The target is the LysR substrate-binding domain-containing protein from Enterobacteriaceae, shown here as a sequence that may be one domain of it: MRRGKLDAALVALPLETSGLSVTPLGWQESMIVALPALWPEAALLSLSLKSLSHRPLFWFKRERNPAFFDYTRHIFSHAGYSPACIEEPLEHDVLLARIAQGDGLSLLPASFSAIQRRGVIFLPLTDTELRISTGLLMLPENVKKLAWLQTVMAQSLINSD
The binder is a nanobody of 118 residues, and the starting design reads: EVQLQESGGGLVQAGGSLRLSCAASGSLSNVAIAGWYRQAPGKQREVVAVIFSDDDTGYVDSVKGRFTISRDNAKNTVYLQMNSLKPEDTAVYYCNVEISKNGGNNEWGKGTLVTVSS

In silico complex, binder last:
């Protein structure tokens, strides 16, 4: 959560939350691969993590979310996935631009594929164990003030396919 | 650097079969991806099939179920078995490999022409 004016944020779980309130939203979705359209892999229907180890992976630094980082590291190890990592840009559109240029691939929540970018292809993973759960992160003083937001987001999960 | 030579193309009637070979000048054991590509006149080169270092394979939708990519590391050769050929499969076929994580040397060869008559 950014310092200053942010009242709430959507975050990946698990998350270390000392001093903050985290409400699990019950959203769980598959991760999907975002990769350069010019790579031969982009013409396929789906990909395995193990087969992507030769490609650089845009990934976040552990200090941004140690719990989720450690969770994904365990999944990568079990899948035999050991890519060289590149620091993920903070801005999502910068990340997609770098992917379009062929600098690497990223693993993103499947819902991110709804926003298309020229030069980037989104493909599902055959590895079904890599999933992301989403929580609502708030300052404790905002929990009552924003309680309606928890209800609205829980209803969105019920309406998803 | 690994040099590649395609062979096995020719003229075949629709419904027929061909097997393409890609002979490598060196070991394929360090190849991350090997693939077959094709280019019809006036069109861009497109991926047909890939084989990964763990021998998992992938195909474009238009050839899935008809084409099979494989490799024989003892012979340093990558193959493309093409069955149930259609006139739309007419193209020059190329192989290519990626030896390192940074893409290595991927110069294209001359390819092998496949012509499928109706």
């Amino acid at each position: 959560m950014r310092r200053g004016k942010l009242d709430a944020a959507l975050v990946a779980l698990p998350l270390e939350t000392s001093g903050l309130s985290v409400t699990p939203l019950g959203w769980q979705e598959s991760m999907i691969v975002a990769l350069p359209a010019l790579w031969p892999e982009a013409a396929l229907l789906s990909l395995s993590l193990k087969s992507l180890s030769h490609r650089p992976l845009f990934w976040f630094k552990r200090e941004r979310n140690p719990a989720f980082f450690d969770y994904t590291r365990h999944i990568f190890s079990h899948a035999g996935y050991s890519p060289a990592c590149i620091e993920e840009p903070l801005e999502h559109d910068v990340l997609l631009a770098r992917i379009a240029q062929g600098d690497g691939l990223s693993l993103l929540p499947a819902s991110f594929s709804a926003i298309q970018r020229r030069g980037v292809i989104f493909l599902p993973l055959t590895d079904t164990e890599l999933r992301i759960s989403t929580g609502l992160l708030m300052l404790p003083e905002n929990v009552k003030k924003l309680a309606w937001l928890q209800t609205v987001m829980a209803q969105s999960l019920i309406n998803s396919d | 650097e690994v040099q590649l030579q395609e062979s096995g193309g020719g003229l075949v009637q629709a419904g027929g079969s061909l097997r393409l070979s890609c002979a490598a000048s060196g070991s394929l054991s360090n190849v991350a991806i090997a693939g077959w590509y094709r280019q019809a006149p006036g069109k861009q080169r497109e991926v047909v099939a890939v084989i990964f270092s763990d021998d998992d394979t992938g195909y474009v939708d238009s050839v899935k179920g008809r084409f099979t990519i494989s490799r024989d590391n003892a012979k340093n050769t990558v193959y493309l078995q093409m069955n149930s050929l259609k006139p739309e499969d007419t193209a020059v076929y190329y192989c290519n490999v990626e030896i390192s994580k940074n893409g290595g040397n991927n110069e294209w060869g001359k390819g092998t022409l496949v012509t499928v008559s109706s």

Residues in both chains are numbered sequentially as shown. Every structure and every effect on binding described here comes from computation, and nothing has been measured at the bench.

The site on the target combines short helical stretches, holding P40, E41, A43, K50 and S51, with loops that include W39, L44, L45, S48, H54, R55, P56, G102 and D103. Nonpolar surface at P40, A43 and L44 therefore sits close to charges at E41, K50 and R55. In the starting model, the binder's I33, in CDR1, rests on P40, E41 and H54, with A32 beside it on H54. In CDR2, F52 covers E41, L44, S51 and H54, while V50 meets L44. The framework residues V47 and V60 contact A43, and V47 also reaches P40. In CDR3, E98 forms a salt bridge with R55. The starting design is the first parent, and each trial modifies the best design so far.

Trial 1 makes three substitutions: F to M at position 52, D to L at position 54 and E to D at position 98. In the parent, F52 lies across E41, L44, S51 and H54, D54 lightly touches K50 and S51, and E98 pairs with R55. The short version for this trio: likely much worse binding. The model no longer settles on a dependable placement, so there are no new contacts to read. One inference is that M52 lacks the flat aromatic face of F52, but the trial cannot separate the three changes. The parent stays.

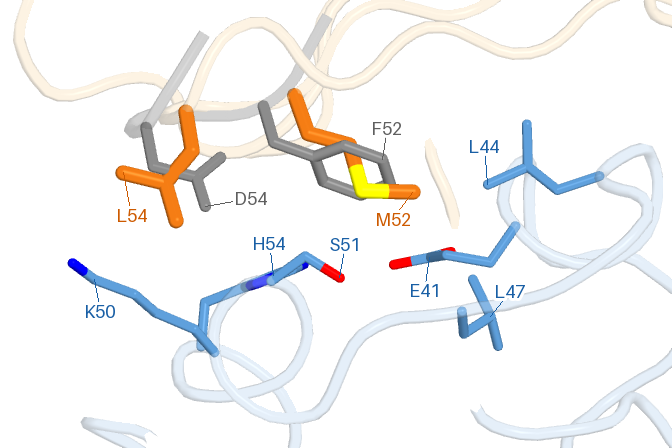
The binder's F52M and D54L substitutions near target residues E41, K50, S51 and H54, with old side chains gray, new ones orange and the target's residues blue. Dashes in these pictures mark polar contacts in a single prediction; only those that persist from model to model count as bonds in the text.

Trial 2 changes I to L at position 33 and D to N at position 54. I33 contacts P40, E41 and H54, and D54 only grazes K50 and S51. Due to this pair, the interaction is predicted to be reinforced. L33 keeps P40 and E41 but gives up H54, while N54 touches K50 and S51 as lightly as before. These contacts do not explain the gain, and neither substitution can claim it alone. Both carry forward into the new parent.

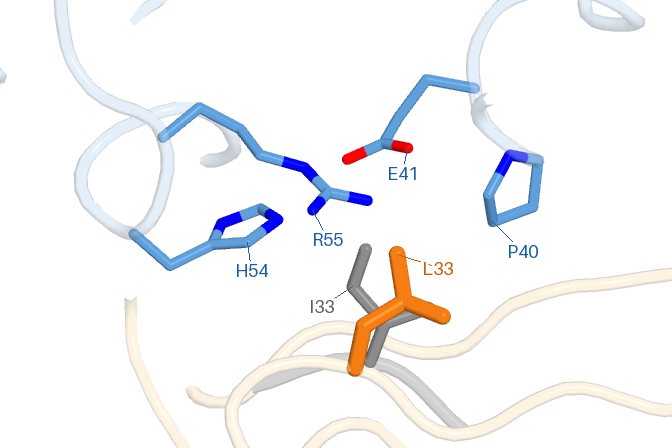
The binder's I33L substitution beside target residues P40, E41, H54 and R55.

Trial 3 changes L to K at position 33, V to I at position 50 and G to R at position 103. L33 contacts P40 and E41, V50 contacts L44, and G103 has no steady partner. The modeled complex suggests that the three together, versus the parent, loosen binding to the target. K33 still meets E41 but sits near R55, I50 touches both P40 and L44, and R103 lightly touches R55, G102 and D103. N54 gains contact with K50, while D56 loses a hydrogen bond to S51. Repulsion between K33 and the target's like-charged R55 may contribute. The parent is unchanged.

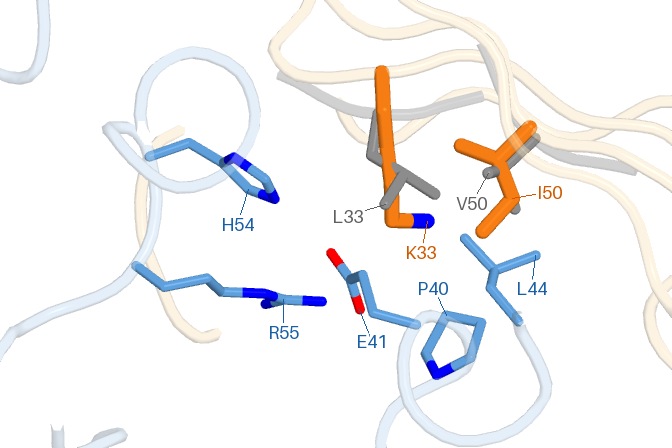
The binder's L33K and V50I substitutions near target residues P40, E41, L44 and R55.

Trial 4 changes S to P at position 53 and N to E at position 105. Neither old residue has a steady contact with the target. The interface after this pair is plausibly more stable, according to the prediction. P53 now rests on H54, while E105 still touches nothing steadily. Around them, V50 shifts from L44 to P40, A32 loses H54 and L33 loses E41. The nonpolar ring of P53 against H54 is a reasonable source of the gain, though N105E is not tested apart from it. Both substitutions join the parent.

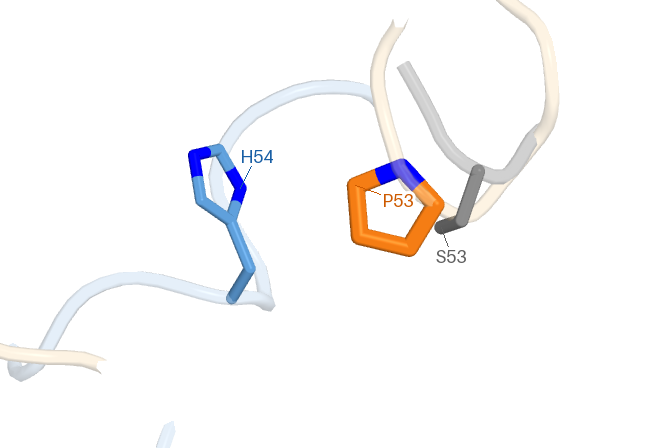
The binder's S53P substitution facing the target's H54.

Trial 5 puts Q at two neighboring positions, replacing F52 and P53. F52 covers E41, S51 and H54, and P53 adds its own contact with H54. The short version for F to Q at position 52 with P to Q at position 53: likely much worse binding. No reliable placement emerges. A plausible reading is that two polar side chains cannot replace the nonpolar surface that F52 and P53 offer around H54, although their separate shares are unknown. The parent stays.

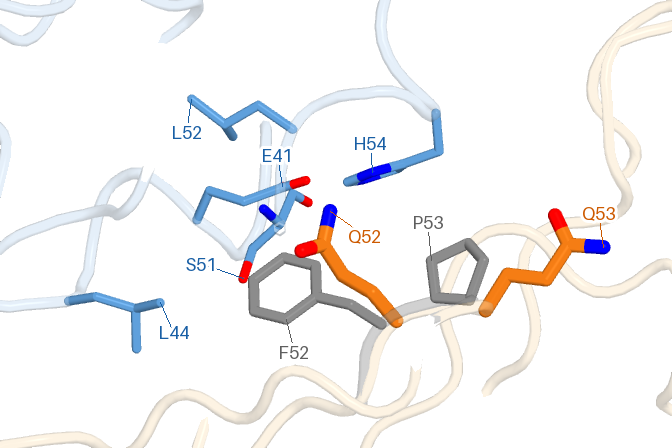
The binder's F52Q and P53Q substitutions, laid onto the earlier design's pose, near target residues E41, S51 and H54.

Trial 6 changes P to S at position 53 and N to T at position 106. P53 contacts H54, and N106 has no steady partner. Due to this pair, the interaction is predicted to be undermined. S53 loses H54, and T106 remains without a contact. A32 regains H54, L33 regains E41 and Y37 reaches P40, while V50 loses P40. The loss of nonpolar contact at position 53 is the likelier reason, though N106T could also play a part. The parent stays.

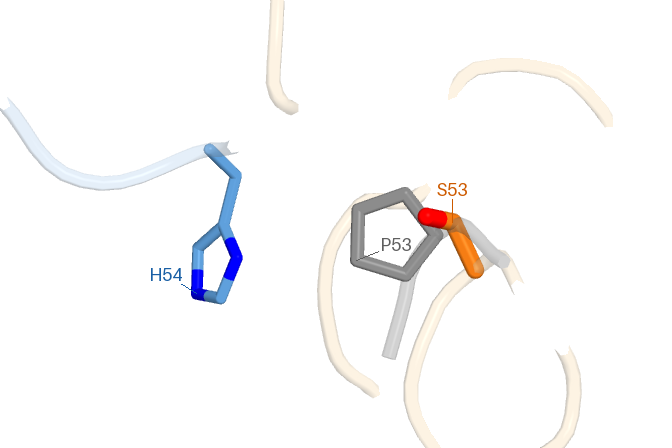
The binder's P53S substitution near the target's H54.

Trial 7 changes G to L at position 58 and G to M at position 103. G58 lightly touches L44, and G103 lightly touches R55. The modeled complex suggests that this pair, versus the parent, greatly loosens binding to the target. The prediction offers no trustworthy pose. Both new side chains are much larger than glycine's single hydrogen, so crowding is a fair suspicion, but the trial does not show at which position. The parent stays.

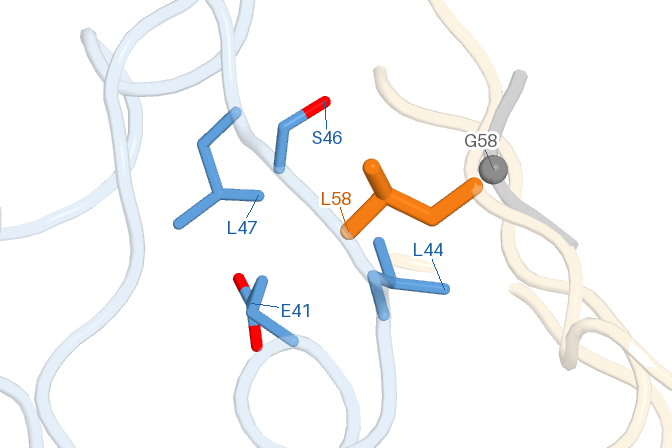
The binder's G58L substitution, laid onto the earlier design's pose, near target residues E41, L44, S46 and L47.

Trial 8 changes D to I at position 56 and G to T at position 58. D56 has a salt bridge and close contact with K50, plus a hydrogen bond to S51, while G58 only grazes L44. The interface after these substitutions is plausibly far less stable in the model, which finds no consistent placement. I56 has neither the charge to pair with K50 nor a polar group to bond with S51, which may explain much of the loss. G58T remains a possible contributor. The parent stays.

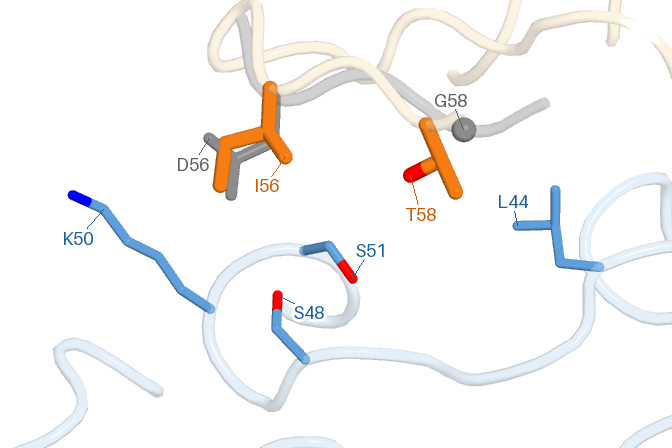
The binder's D56I and G58T substitutions near target residues L44, S48, K50 and S51.

Trial 9 makes three substitutions in CDR3: I to L at position 99, K to P at position 101 and G to A at position 104. K101 lightly touches H54, R55 and P56, and the other two have no steady contact. The short version for this trio: likely better binding. P101 contacts P56, and its backbone hydrogen-bonds to R55. The backbone of N102 gains a hydrogen bond to W39, while L99 and A104 remain without contacts. Removing the positive charge of K101 from beside R55 may help, but the trial does not isolate it. All three substitutions carry forward.

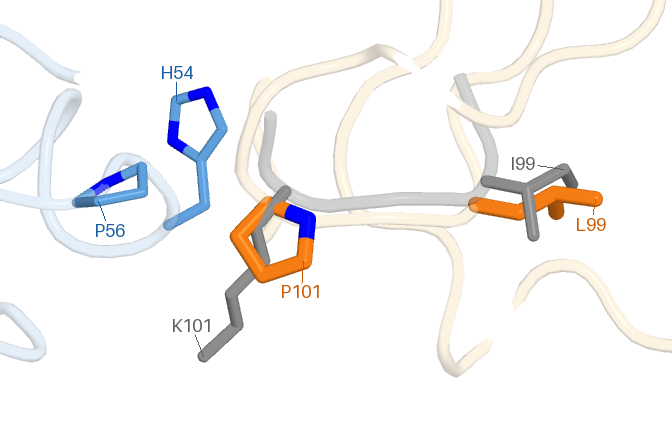
The binder's I99L and K101P substitutions near target residues H54 and P56.

Trial 10 changes V to A at position 50, G to D at position 58 and N to R at position 102. V50 contacts P40, G58 grazes L44, and N102 contacts P56 while its backbone bonds to W39. Due to this trio, the interaction is predicted to be severely undermined, and the binder settles in a different pose. R102 now contacts the target's W59, F60, F68 and I132, forms a salt bridge with E88 and hydrogen-bonds to the backbone of L107. A50 and D58 both meet W27, D58 with a hydrogen bond. The long, charged R102 may favor this other surface, yet its many contacts do not make up for leaving the original site. The parent stays.

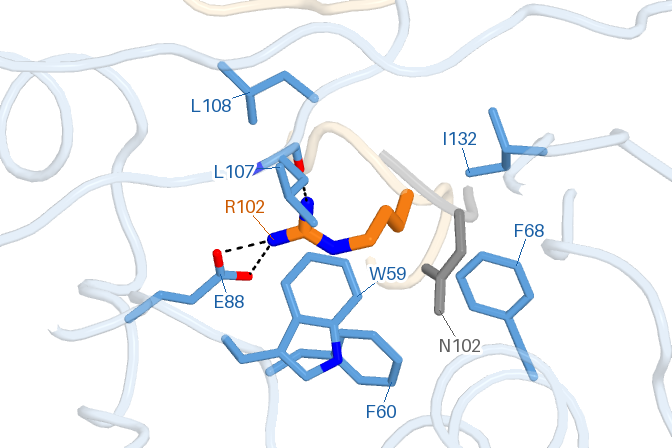
The binder's N102R substitution in the new pose, with the old binder laid onto it, near target residues W59, F60, F68, E88 and I132.

Trial 11 changes P to R at position 53 and D to E at position 56. P53 contacts H54, and D56 hydrogen-bonds to S51. The modeled complex suggests that this pair, versus the parent, loosens binding to the target. R53 has no steady contact, E56 bonds to S48 instead of S51, and A32 gains H54. E has the same charge as D but a longer side chain, which may account for the changed partner. How much each substitution costs remains open. The parent stays.

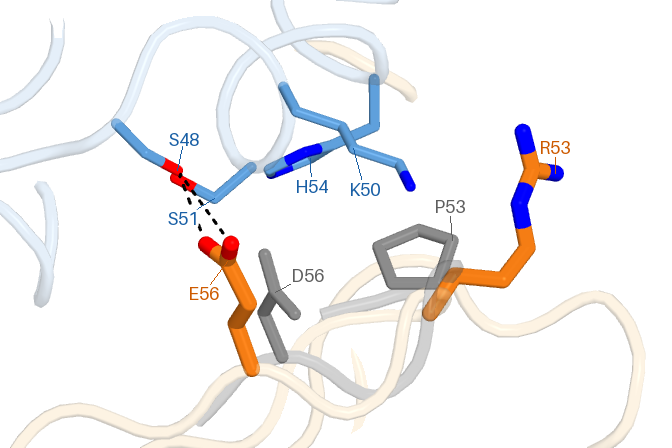
The binder's P53R and D56E substitutions near target residues S48, K50, S51 and H54.

Trial 12 changes V to S at position 50, Y to E at position 59 and P to L at position 101. V50 contacts P40, Y59 lightly touches L44, and P101 contacts P56 while its backbone bonds to R55. The interface after this trio is plausibly far less stable, with no dependable pose predicted. Polar S50 and charged E59 are poor matches for nonpolar P40 and L44, which may matter, but the effect of P101L cannot be separated. The parent stays.

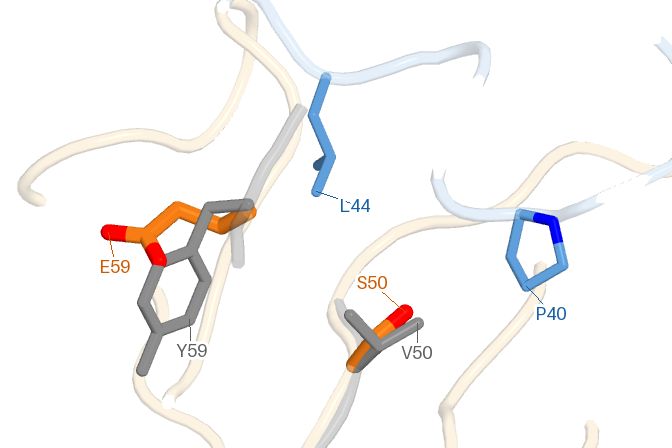
The binder's V50S and Y59E substitutions, laid onto the earlier design's pose, near target residues P40 and L44.

Trial 13 changes D to G at position 55 and N to Q at position 106. Neither old residue has a steady contact with the target. The short version for this pair: likely no real change in binding. G55 and Q106 also lack steady contacts, which fits a result in which little is gained or lost. The parent stays.

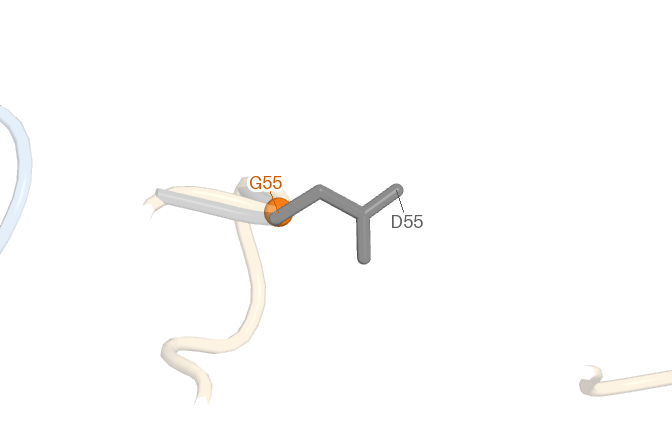
The binder's D55G substitution, with no target residue close enough to be drawn.

Trial 14 changes A to Q at position 32 and F to R at position 52. A32 lightly touches H54, and F52 covers E41, S51 and H54. Due to this pair, the interaction is predicted to be severely undermined, and the model cannot place the binder with confidence. R52 replaces a nonpolar aromatic ring with a flexible positive charge, a likely poor exchange here, though A32Q may add to the damage. The parent stays.

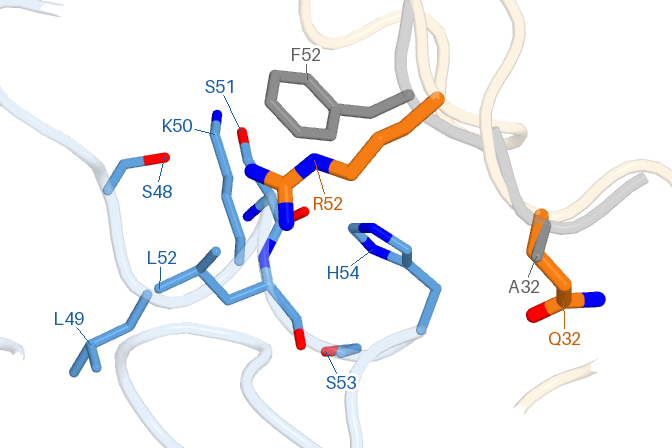
The binder's A32Q and F52R substitutions, laid onto the earlier design's pose, near target residues K50, S51 and H54.

Trial 15 changes L to I at position 33 and N to Q at position 106. L33 contacts P40, and N106 has no steady partner. The modeled complex suggests that this pair, versus the parent, does not appreciably change binding to the target. I33 spreads light contacts over P40, E41, H54 and R55, while Q106 still has none. L and I are both nonpolar and of the same size, a plausible reason for the similar result. The parent stays.

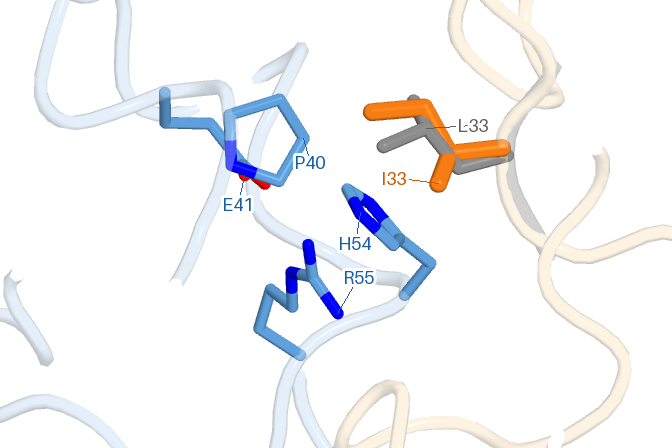
The binder's L33I substitution near target residues P40, E41, H54 and R55.

Trial 16 changes F to Y at position 52 and P to K at position 101. F52 covers E41, S51 and H54, and P101 contacts P56 while its backbone bonds to R55. The interface after this pair is plausibly less stable, by the model's estimate. Y52 keeps all three partners of F52. K101 keeps P56 and the backbone bond and adds H54, but L33 loses P40. Returning a positive charge to the neighborhood of R55 may be unfavorable, though the added hydroxyl of Y52 cannot be ruled out. The parent stays.

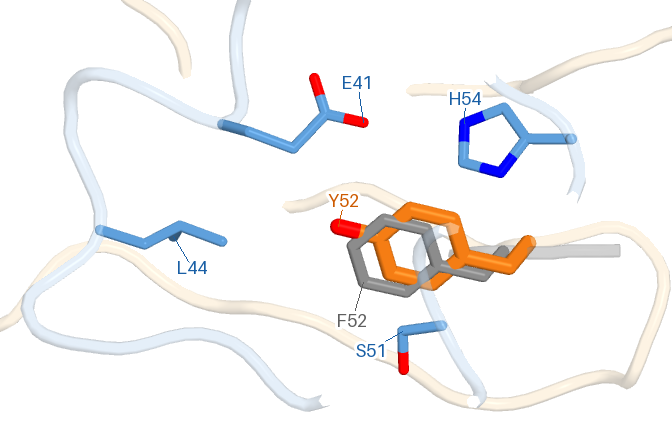
The binder's F52Y substitution near target residues E41, L44, S51 and H54.

Trial 17 changes F to N at position 52 and E to W at position 98. F52 covers E41, S51 and H54, and E98 forms the salt bridge with R55. The short version for this pair: likely much worse binding. No settled pose is predicted. N52 is small and polar where F52 is broad and nonpolar, and W98 has no negative charge to offer R55. Either loss could be serious, and the trial does not rank them. The parent stays.

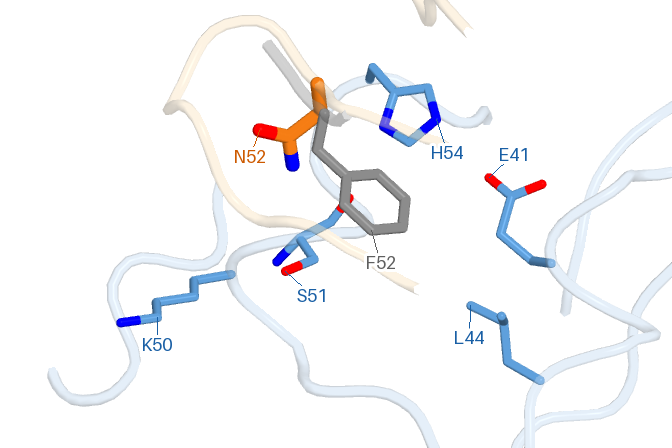
The binder's F52N substitution, laid onto the earlier design's pose, near target residues E41, K50, S51 and H54.

Trial 18 changes F to L at position 52 and P to Y at position 101. F52 again covers E41, S51 and H54, and P101 contacts P56 with its backbone bonded to R55. Due to this pair, the interaction is predicted to be severely undermined, with no reliable placement. L52 is nonpolar but not aromatic, so greasiness alone may not be enough at position 52. The much larger Y101 is an equally open explanation. The parent stays.

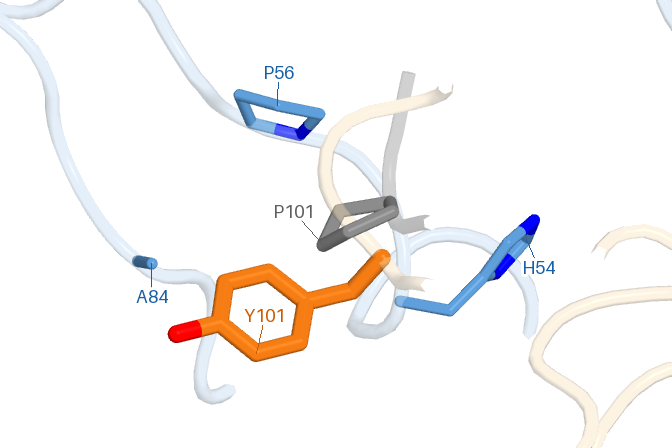
The binder's P101Y substitution, laid onto the earlier design's pose, near target residues H54, P56 and A84.

The best design overall is therefore the parent established in trial 9, which is predicted to bind far better than the starting design: EVQLQESGGGLVQAGGSLRLSCAASGSLSNVALAGWYRQAPGKQREVVAVIFPNDDTGYVDSVKGRFTISRDNAKNTVYLQMNSLKPEDTAVYYCNVELSPNGAENEWGKGTLVTVSS

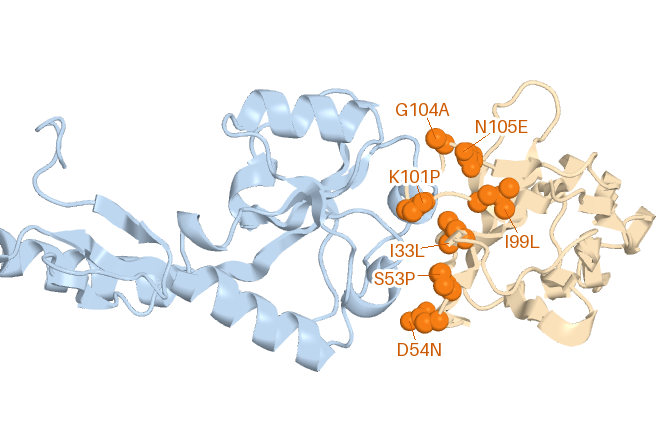
The whole final complex, with the target pale blue, the binder pale orange and the side chains that differ from the start shown as orange spheres.

The predictions favor a binder that puts a broad aromatic side chain at position 52, over the target's E41, S51 and H54. Replacements there with M, Q, R, N or L all accompany large predicted losses, and Y accompanies a smaller one, though each comes with another substitution. Beside it, a compact nonpolar P53 suits H54, whereas S, Q and R all appear in weaker designs. Nonpolar residues at positions 33 and 50 suit the surface around P40. L and I look interchangeable at position 33, while K is a doubtful choice so near R55.

Charge needs careful placement. An acidic D56 suits K50 and S51, and E98 suits R55. Even the conservative changes to E56 and D98 appear in weaker designs, although neither is tested alone. In CDR3, P101 accompanies a gain, while K, L and Y at that position accompany losses. The backbone bonds from P101 to R55 and from N102 to W39 are worth preserving.

The predictions advise against bulk or charge at G58, where L, T and D all occur in much weaker designs, again with other changes alongside. Positions 55 and 106 have no steady contacts, and G55 and Q106 appear harmless in the combinations tried, so they offer more freedom but little evident gain. The broader lesson is to match nonpolar surface with nonpolar side chains, pair opposite charges, and judge contacts by whether they hold the intended site, not by their number.